The target is a maltogenic amylase C-terminal domain-containing protein from Enterococcus.

Target sequence: MPVGNTEEINVEAALAAQNSLFYTYQKLIELRKELPVIVYGKYQVIETEEPNVLAYLRSLKKQKILVVVNFSDQKTTFPIGKYRVKQVLIQNYKKKITNNLLPYEAFSALIY

Starting minibinder: SSKEKIKKLMKKFAKSVKKLLKAKASSSSSSSSEQLARMMIELGIQLKKLAEKLKEEDEEAAAAIIMAIIAAIQ

Co-folded model of the target and the binder:
């Protein structure tokens, strides 16, 4: 059953993680309905100096989405200043998007 | 170790995602829809293995990594 502070905290963390993933999936479904670029947009891979960073664009007409993922357990960088962020769509950390990527940091954003 | 397995799985997954994205970026349709479907199935298998290993580490870290993967393959 419930359980001391450590076990109760672990149960709450597990439920929060499941809810966060569930809400992220639902957010993606809603975004696909609202943004044709997510469904029909062309793909363009962005070359990065950092080998463990994946970056690409989705574009359709004037709509552009930037996706950036750090696939490593080490901090790294991505030059976000080359882009003008209009709206962050998905992000897995609660932080401002900067050149510094935390381990496994990922986000997607509409850009101008 | 479990962390080393996660690192290996993440490297393999990143390579597979890059291949998929490059195939989708090709305007010449060098990949058939069957080839794209097989790539998606393979990614799903890799994702399942990765998710199982991630649950052994930390639920918050697992959620962050899984969200990163979902964002990468949308």

All structures and outcomes described here are model predictions, and none is an experimental measurement.

The first design combines K7→H and A64→S. In helix 1 of the binder, K7 forms a salt bridge with target D73, while in helix 3 the backbone of A64 hydrogen-bonds to target N92. The predicted interaction keeps roughly the strength of the starting sequence, which remains the working design. H7 rests against target S72 without the salt bridge, and S64 retains the backbone bond. The charge pair therefore seems dispensable.

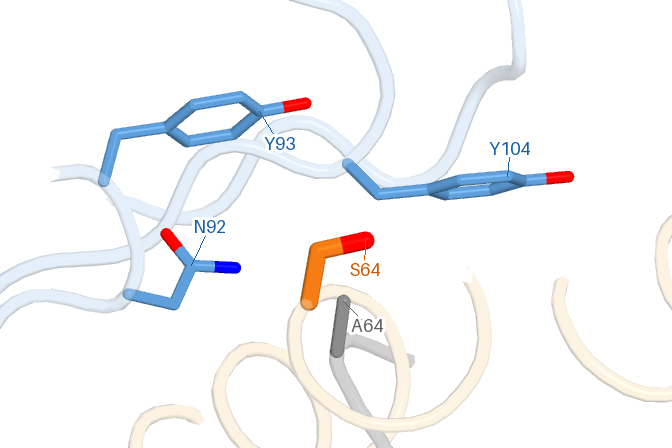
A64→S near target N92, Y93 and Y104, with the old side chain in gray, the new one in orange and target residues in blue. Only one of the repeated predictions is pictured each time, with dashes for its possible hydrogen bonds; the text follows the consensus of the predictions, so the two can differ.

The next design carries L21→E, K24→P and A25→L, all in helix 1. Binder L21 lies against target strand residues Y43, L54 and Y56, and both K24 and A25 touch target Y43, the lysine also through a hydrogen bond. The variant is predicted to associate far less readily than the working design. It cannot be placed reliably on the target. A carboxylate on a nonpolar patch and a proline in a helix are both plausible causes.

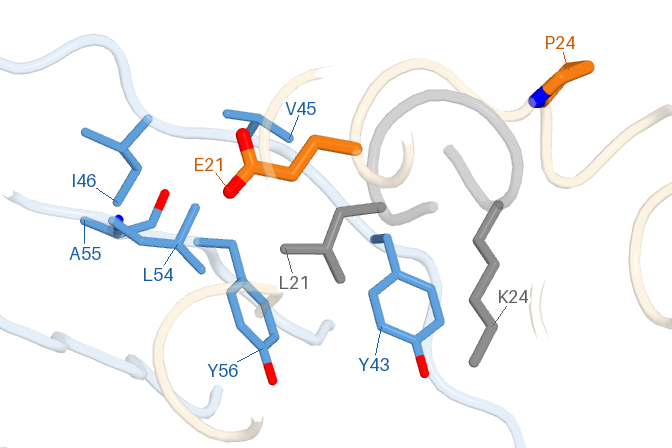
L21→E and K24→P, laid onto the earlier pose, with target Y43, L54 and Y56.

A25→K is tested with E59→G and A72→L. Binder A25 touches target Y43, and E59 touches target A14. Binder A72 sits against target F71 and bonds through its backbone to target Y56. These substitutions yield a binder expected to grip far less firmly, and its position is uncertain. The larger side chains may not fit where the alanines lay, and glycine may weaken helix 3.

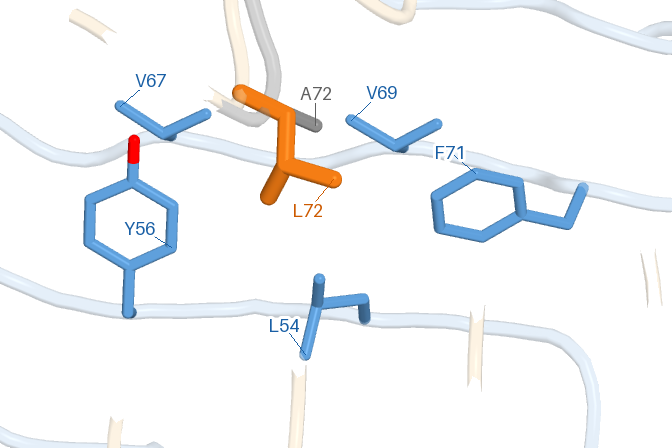
A72→L among target L54, Y56, V69 and F71.

A25→K is then paired with A63→V and I73→V in helix 3. Binder A25 again starts against target Y43, whereas A63 has no stable partner and I73 only grazes target Y56. Predicted binding is much weaker, with no dependable pose. Every design that enlarges A25 has fared badly, suggesting limited room there, although the two valines, which suit helices poorly, could also contribute.

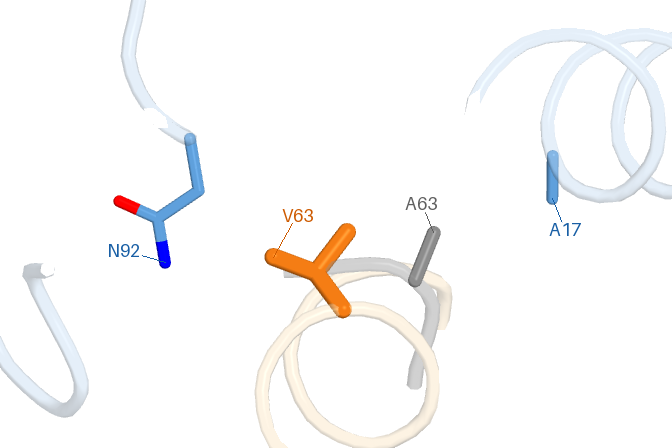
A63→V, laid onto the earlier pose, near target A17 and N92.

Another design combines K24→F, A63→G and A68→L. Binder K24 bonds to target Y43, A63 makes no lasting contact, and A68 lies just within reach of target V69, N92, Y104 and A106. Together the substitutions give a far looser binder in the model, without a trustworthy pose. Leucine may overfill the space around position 68, while glycine could destabilize the same helix.

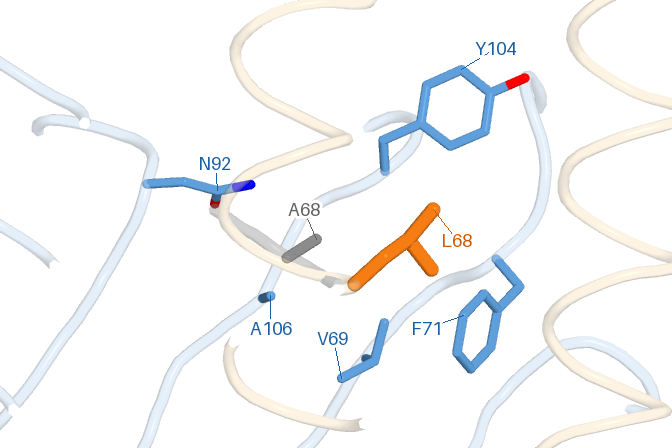
A68→L, laid onto the earlier pose, among target V69, N92, Y104 and A106.

A64→G, I65→D and A71→I all fall in helix 3. The backbones of binder A64 and A71 bond to target N92 and Y56, respectively, and I65 rests on target Y104. The variant is predicted to bind less strongly than the working design, and its placement is unresolved. Aspartate is a poor substitute for a hydrocarbon against an aromatic ring, and glycine and β-branched isoleucine are both less favorable in helices than alanine.

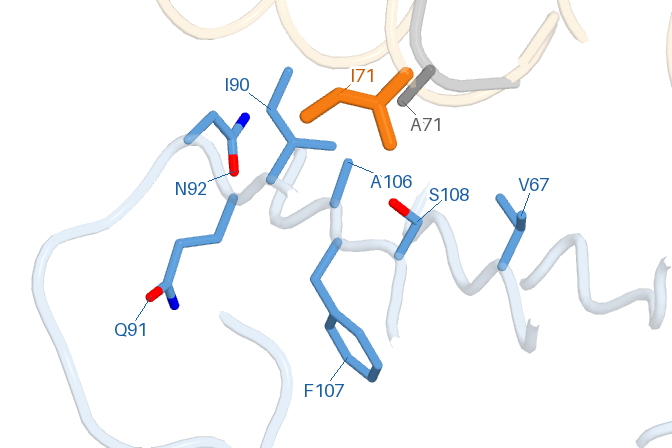
A71→I near target V67, I90, A106 and F107.

K22→F, K24→N and A64→M replace binder residues that contact target V45, Y43 and N92, respectively. The computed interaction stays about as strong, and the working design is unchanged. F22 touches target V45 and E47, and M64 keeps its backbone bond while leaning on target N92 and Y93. N24 loses the hydrogen bond to target Y43. Elsewhere, binder L36 gains that tyrosine as a partner and A25 loses it. Gains and losses may simply cancel.

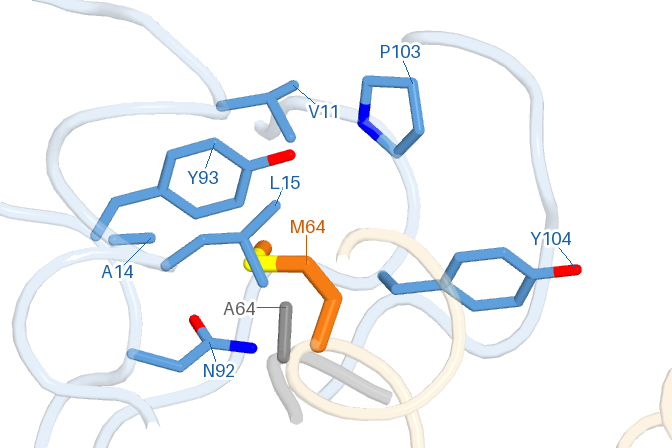
A64→M near target N92, Y93 and Y104.

The following design carries L36→I and K53→L in helix 2, with A71→L in helix 3. The first two binder positions have no consistent target contact, and A71 contributes its backbone bond to target Y56. The variant is predicted to associate more readily and becomes the working design, with all three substitutions retained. L71 keeps the bond and reaches target I90, A106 and F107, while I36 and L53 remain without partners. Binder I70 now touches target Y25, and K7 loses its salt bridge. Filling a nonpolar site on the target strands is the likeliest explanation, though A71→L is not tested alone. The earlier isoleucine came with other changes, so its shape need not have been the problem.

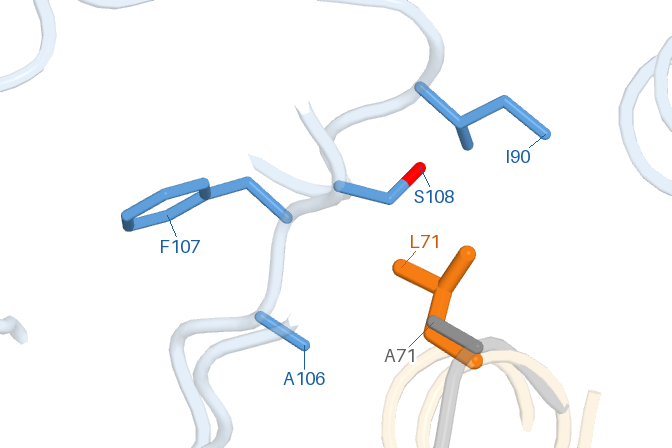
A71→L with target I90, A106, F107 and S108.

L21→F is combined with I66→L and A68→R. Binder L21 covers target Y43, L54 and Y56, I66 touches target L21, and A68 lightly brushes target V69, N92, Y104 and A106. The resulting binder is expected to grip far less firmly than the working design and has no reliable pose. Position 68 has now fared badly with both leucine and arginine, consistent with crowding, and phenylalanine may also fit poorly at position 21.

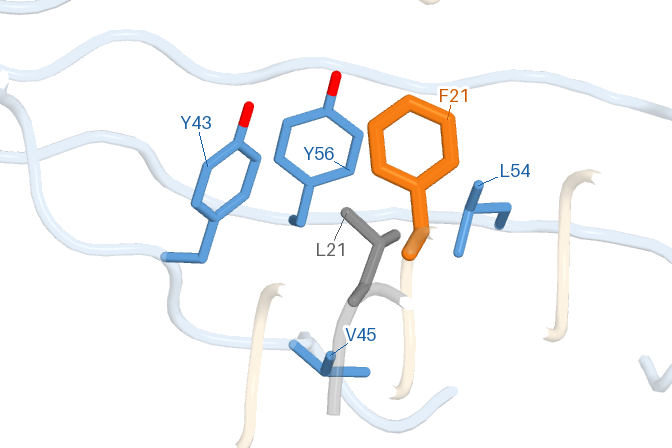
L21→F with target Y43, V45, L54 and Y56.

K11→N and F13→W alter helix 1, where K11 skims target N52 and F13 lies against target F71. This variant binds less tightly in the prediction. N11 only grazes target N52 and F71, and W13 keeps the same partner as the phenylalanine. The larger ring gains nothing obvious, but the contacts do not explain the decline.

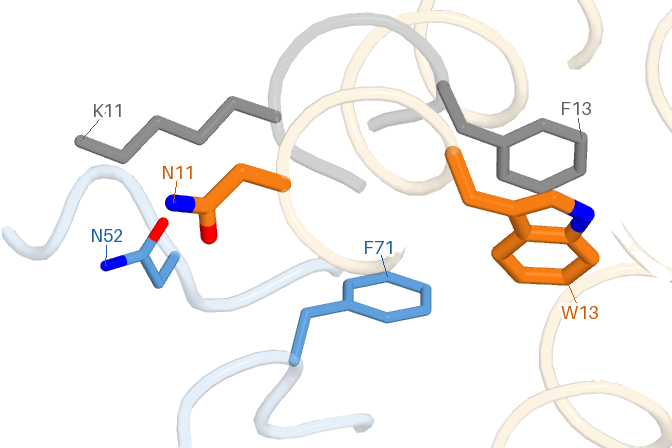
F13→W and K11→N beside target N52 and F71.

I6→V and Q74→N shorten side chains near the two ends of the binder. I6 has slight contact with target Y104, and Q74 sits loosely among target residues including L28, Y56 and R58. The pair yields a looser predicted binder. V6 remains marginal, and N74 settles against target L28. Binder I70 gains contacts with target L21 and T24, but E59 leaves target A14 and A72 loses its backbone bond to target Y56. A less favorable seating of helix 3 may be responsible.

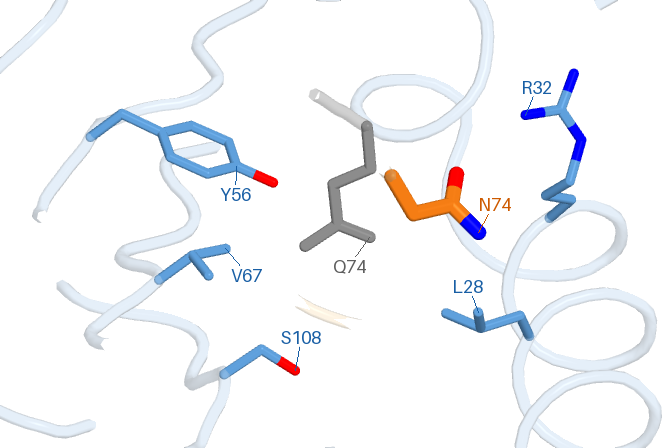
Q74→N near target L28, R32, Y56 and V67.

A14→K in helix 1 is tested with I66→T and I70→L in helix 3. The original binder residues touch target F71, L21 and Y25, respectively. The variant is predicted to bind more strongly, and all three substitutions pass into the working design. K14 extends along target N52, V53, L54 and F71 and hydrogen-bonds to the backbone of target P51. T66 stays on target L21, and L70 only brushes target L28. Lysine plausibly supplies much of the gain, since its hydrocarbon stem can cover nonpolar surface while its amine reaches a loop carbonyl.

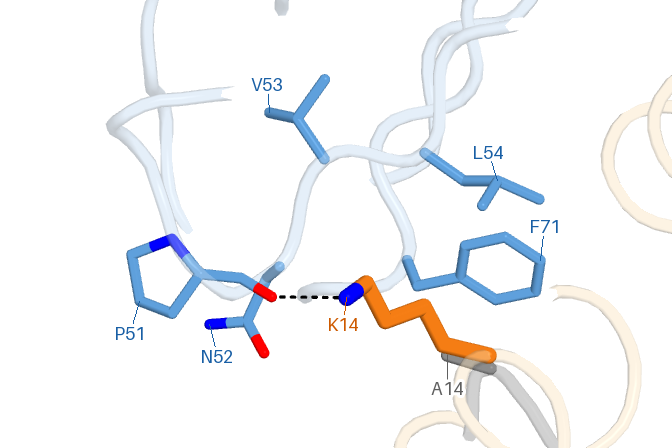
A14→K with target P51, N52, V53, L54 and F71.

The next substitutions are K22→F, K24→R and M67→L. Binder K22 now forms a salt bridge with target E47, K24 bonds to target Y43, and M67 touches target N92. The modelled interaction keeps about the same strength, so none is carried forward. F22 trades the salt bridge for contact with target V45, R24 preserves the hydrogen bond, and L67 adds target T24 and I90. With phenylalanine tolerated in two designs, position 22 appears not to require a charge.

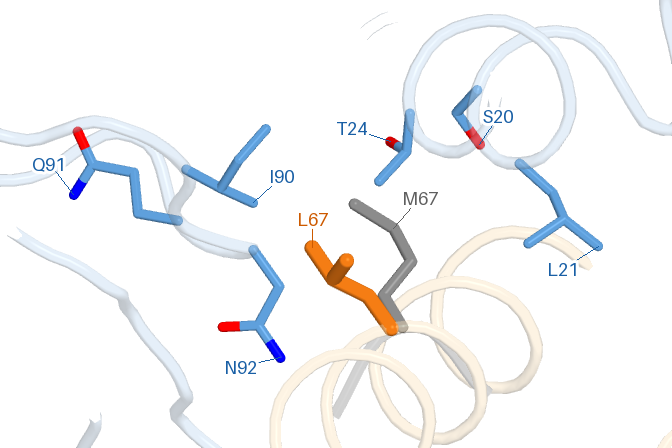
M67→L among target L21, T24, I90 and N92.

L21→A, I65→N and L70→H remove or replace leucine and isoleucine side chains. Binder L21 contacts target Y43, L54 and Y56, I65 contacts target Y104, and L70 lies near target L28. Predicted association is far poorer, and no convincing pose emerges. Lost hydrophobic packing is a reasonable inference. Acidic, larger and smaller residues at binder position 21 have all accompanied large losses, though always alongside other substitutions.

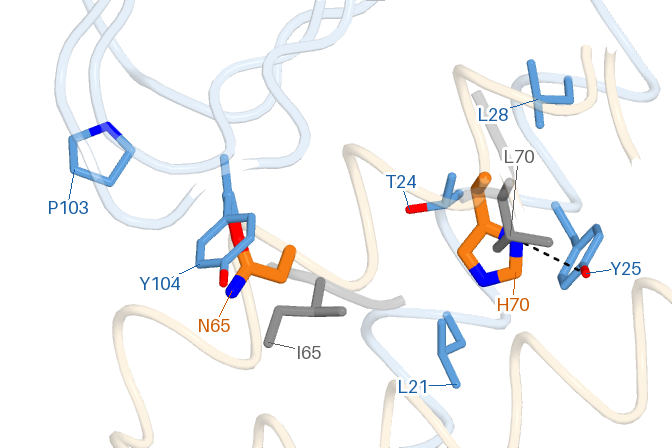
L70→H and I65→N with target L21, Y25, L28 and Y104.

F13→L and A63→K change a binder residue that rests on target F71 and one that has no regular partner. They yield a binder expected to grip more firmly, which becomes the working design. L13 largely withdraws from target F71, and K63 lies against target L21. Binder T66 gains a hydrogen bond to target N19 and L70 reaches target E12, while K24 loses its bond to target Y43. Helix 3 may now sit better against the target's helices, but the effects of the two substitutions cannot be separated.

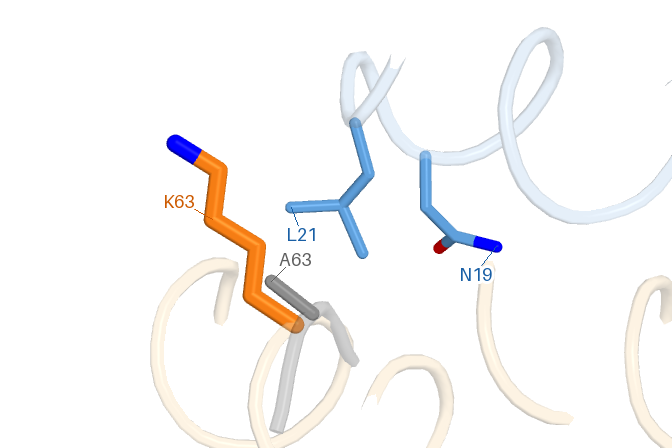
A63→K near target N19 and L21, with the old binder laid onto the new pose.

E56→D and E60→Q, at binder positions without persistent contacts, are combined with M67→I, where methionine touches target L21, T24 and N92. The variant is computed to bind less tightly. The pose shifts, with Q60 hydrogen-bonding to target N92 and I67 moving onto target I90 and A106; D56 remains free. Binder A64 loses its bond to target N92, I65 leaves target Y104, and L47 leaves target V11. The new interactions apparently fail to compensate for those displaced.

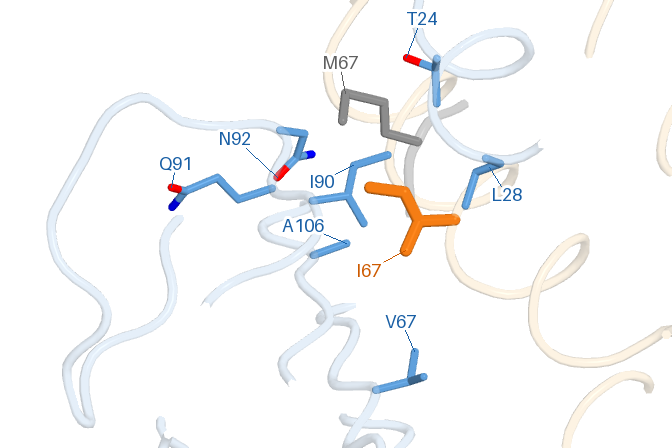
M67→I near target T24, I90, N92 and A106, with the old binder laid onto the new pose.

M10→F, K63→E and L70→M are tested together. Binder M10 lies on target F71 and Y104, K63 on target L21, and L70 on target E12. The result is a far looser predicted binder. F10 adds target S72, E63 bonds to target S20, and M70 turns to target L21, T24 and Y25. Binder K14 bonds to target N52 but loses the target's P51 backbone and L54. Disturbing this lysine may matter, as may placing a negative charge near the target's glutamate-rich N-terminal helices.

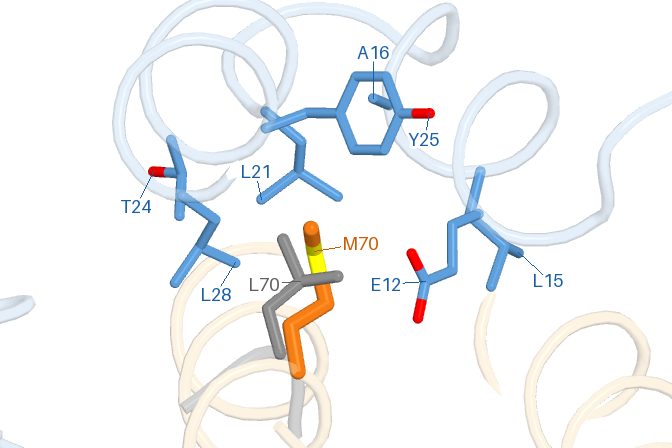
L70→M among target E12, L21, T24 and Y25.

K7→H, K14→S and K24→E replace lysines in helix 1. Binder K7 touches target D73, and K14 bonds to the target's P51 backbone while covering N52, L54 and F71. Binder K24 rests on target Y43 and forms a salt bridge with target E8. The variant is predicted to bind far less strongly. S14 retains only target F71, H7 and E24 make marginal contacts, and binder K18 loses its salt bridge to target E47. Because K7→H was tolerated earlier, the likelier causes are the shortened reach at position 14 and the charge reversal near target E8.

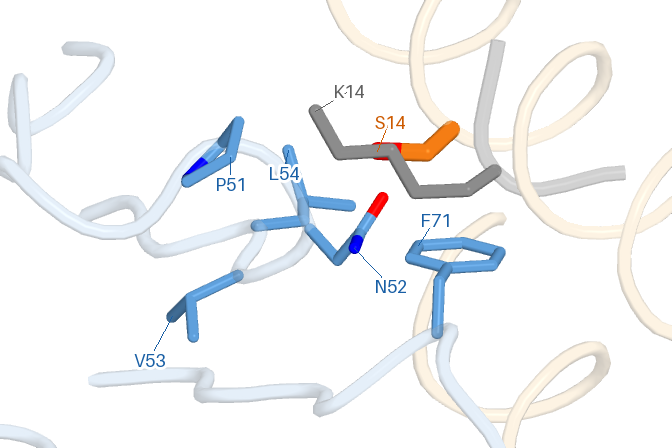
K14→S with target P51, N52, V53, L54 and F71.

The best design overall carries F13→L, A14→K, L36→I, K53→L, A63→K, I66→T, I70→L and A71→L. It is predicted to bind far better than the starting sequence, through a confidently modelled interface.

Final sequence: SSKEKIKKLMKKLKKSVKKLLKAKASSSSSSSSEQIARMMIELGIQLKKLAELLKEEDEEAAKAITMAILLAIQ

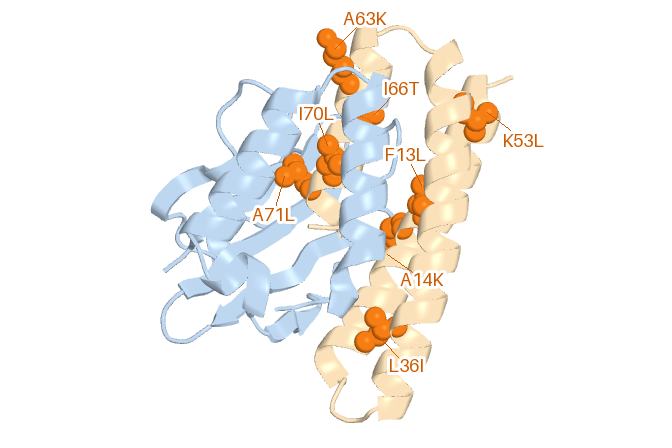
The whole final complex, with the target in pale blue, the binder in pale orange and side chains that differ from the start as orange spheres.

The predictions favor a binder that covers the target's strands with well-fitted nonpolar side chains. Binder L21 sits on target Y43, L54 and Y56, L71 on target I90, A106 and F107, and M10 and I65 on target Y104. Position 67 accepts methionine or leucine near target T24 and N92. Backbone bonds from binder positions 64 and 72 to target N92 and Y56 help seat helix 3.

Around this core, the favored residues are lysine at binder position 14, reaching the target's P51 backbone, lysine at 63 against target L21, and threonine at 66 beside target N19. Binder K18, K22 and K24 complement target E47 and E8, although positions 22 and 24 tolerated some replacements in earlier designs.

The predictions disfavor enlarging binder A25, A68 or A72, replacing L21, making position 65 polar, shortening K14, placing acids at 24 or 63, and introducing glycine or proline into the contacting helices. Each of these preferences is inferred from combined substitutions, so the role of any single position remains provisional.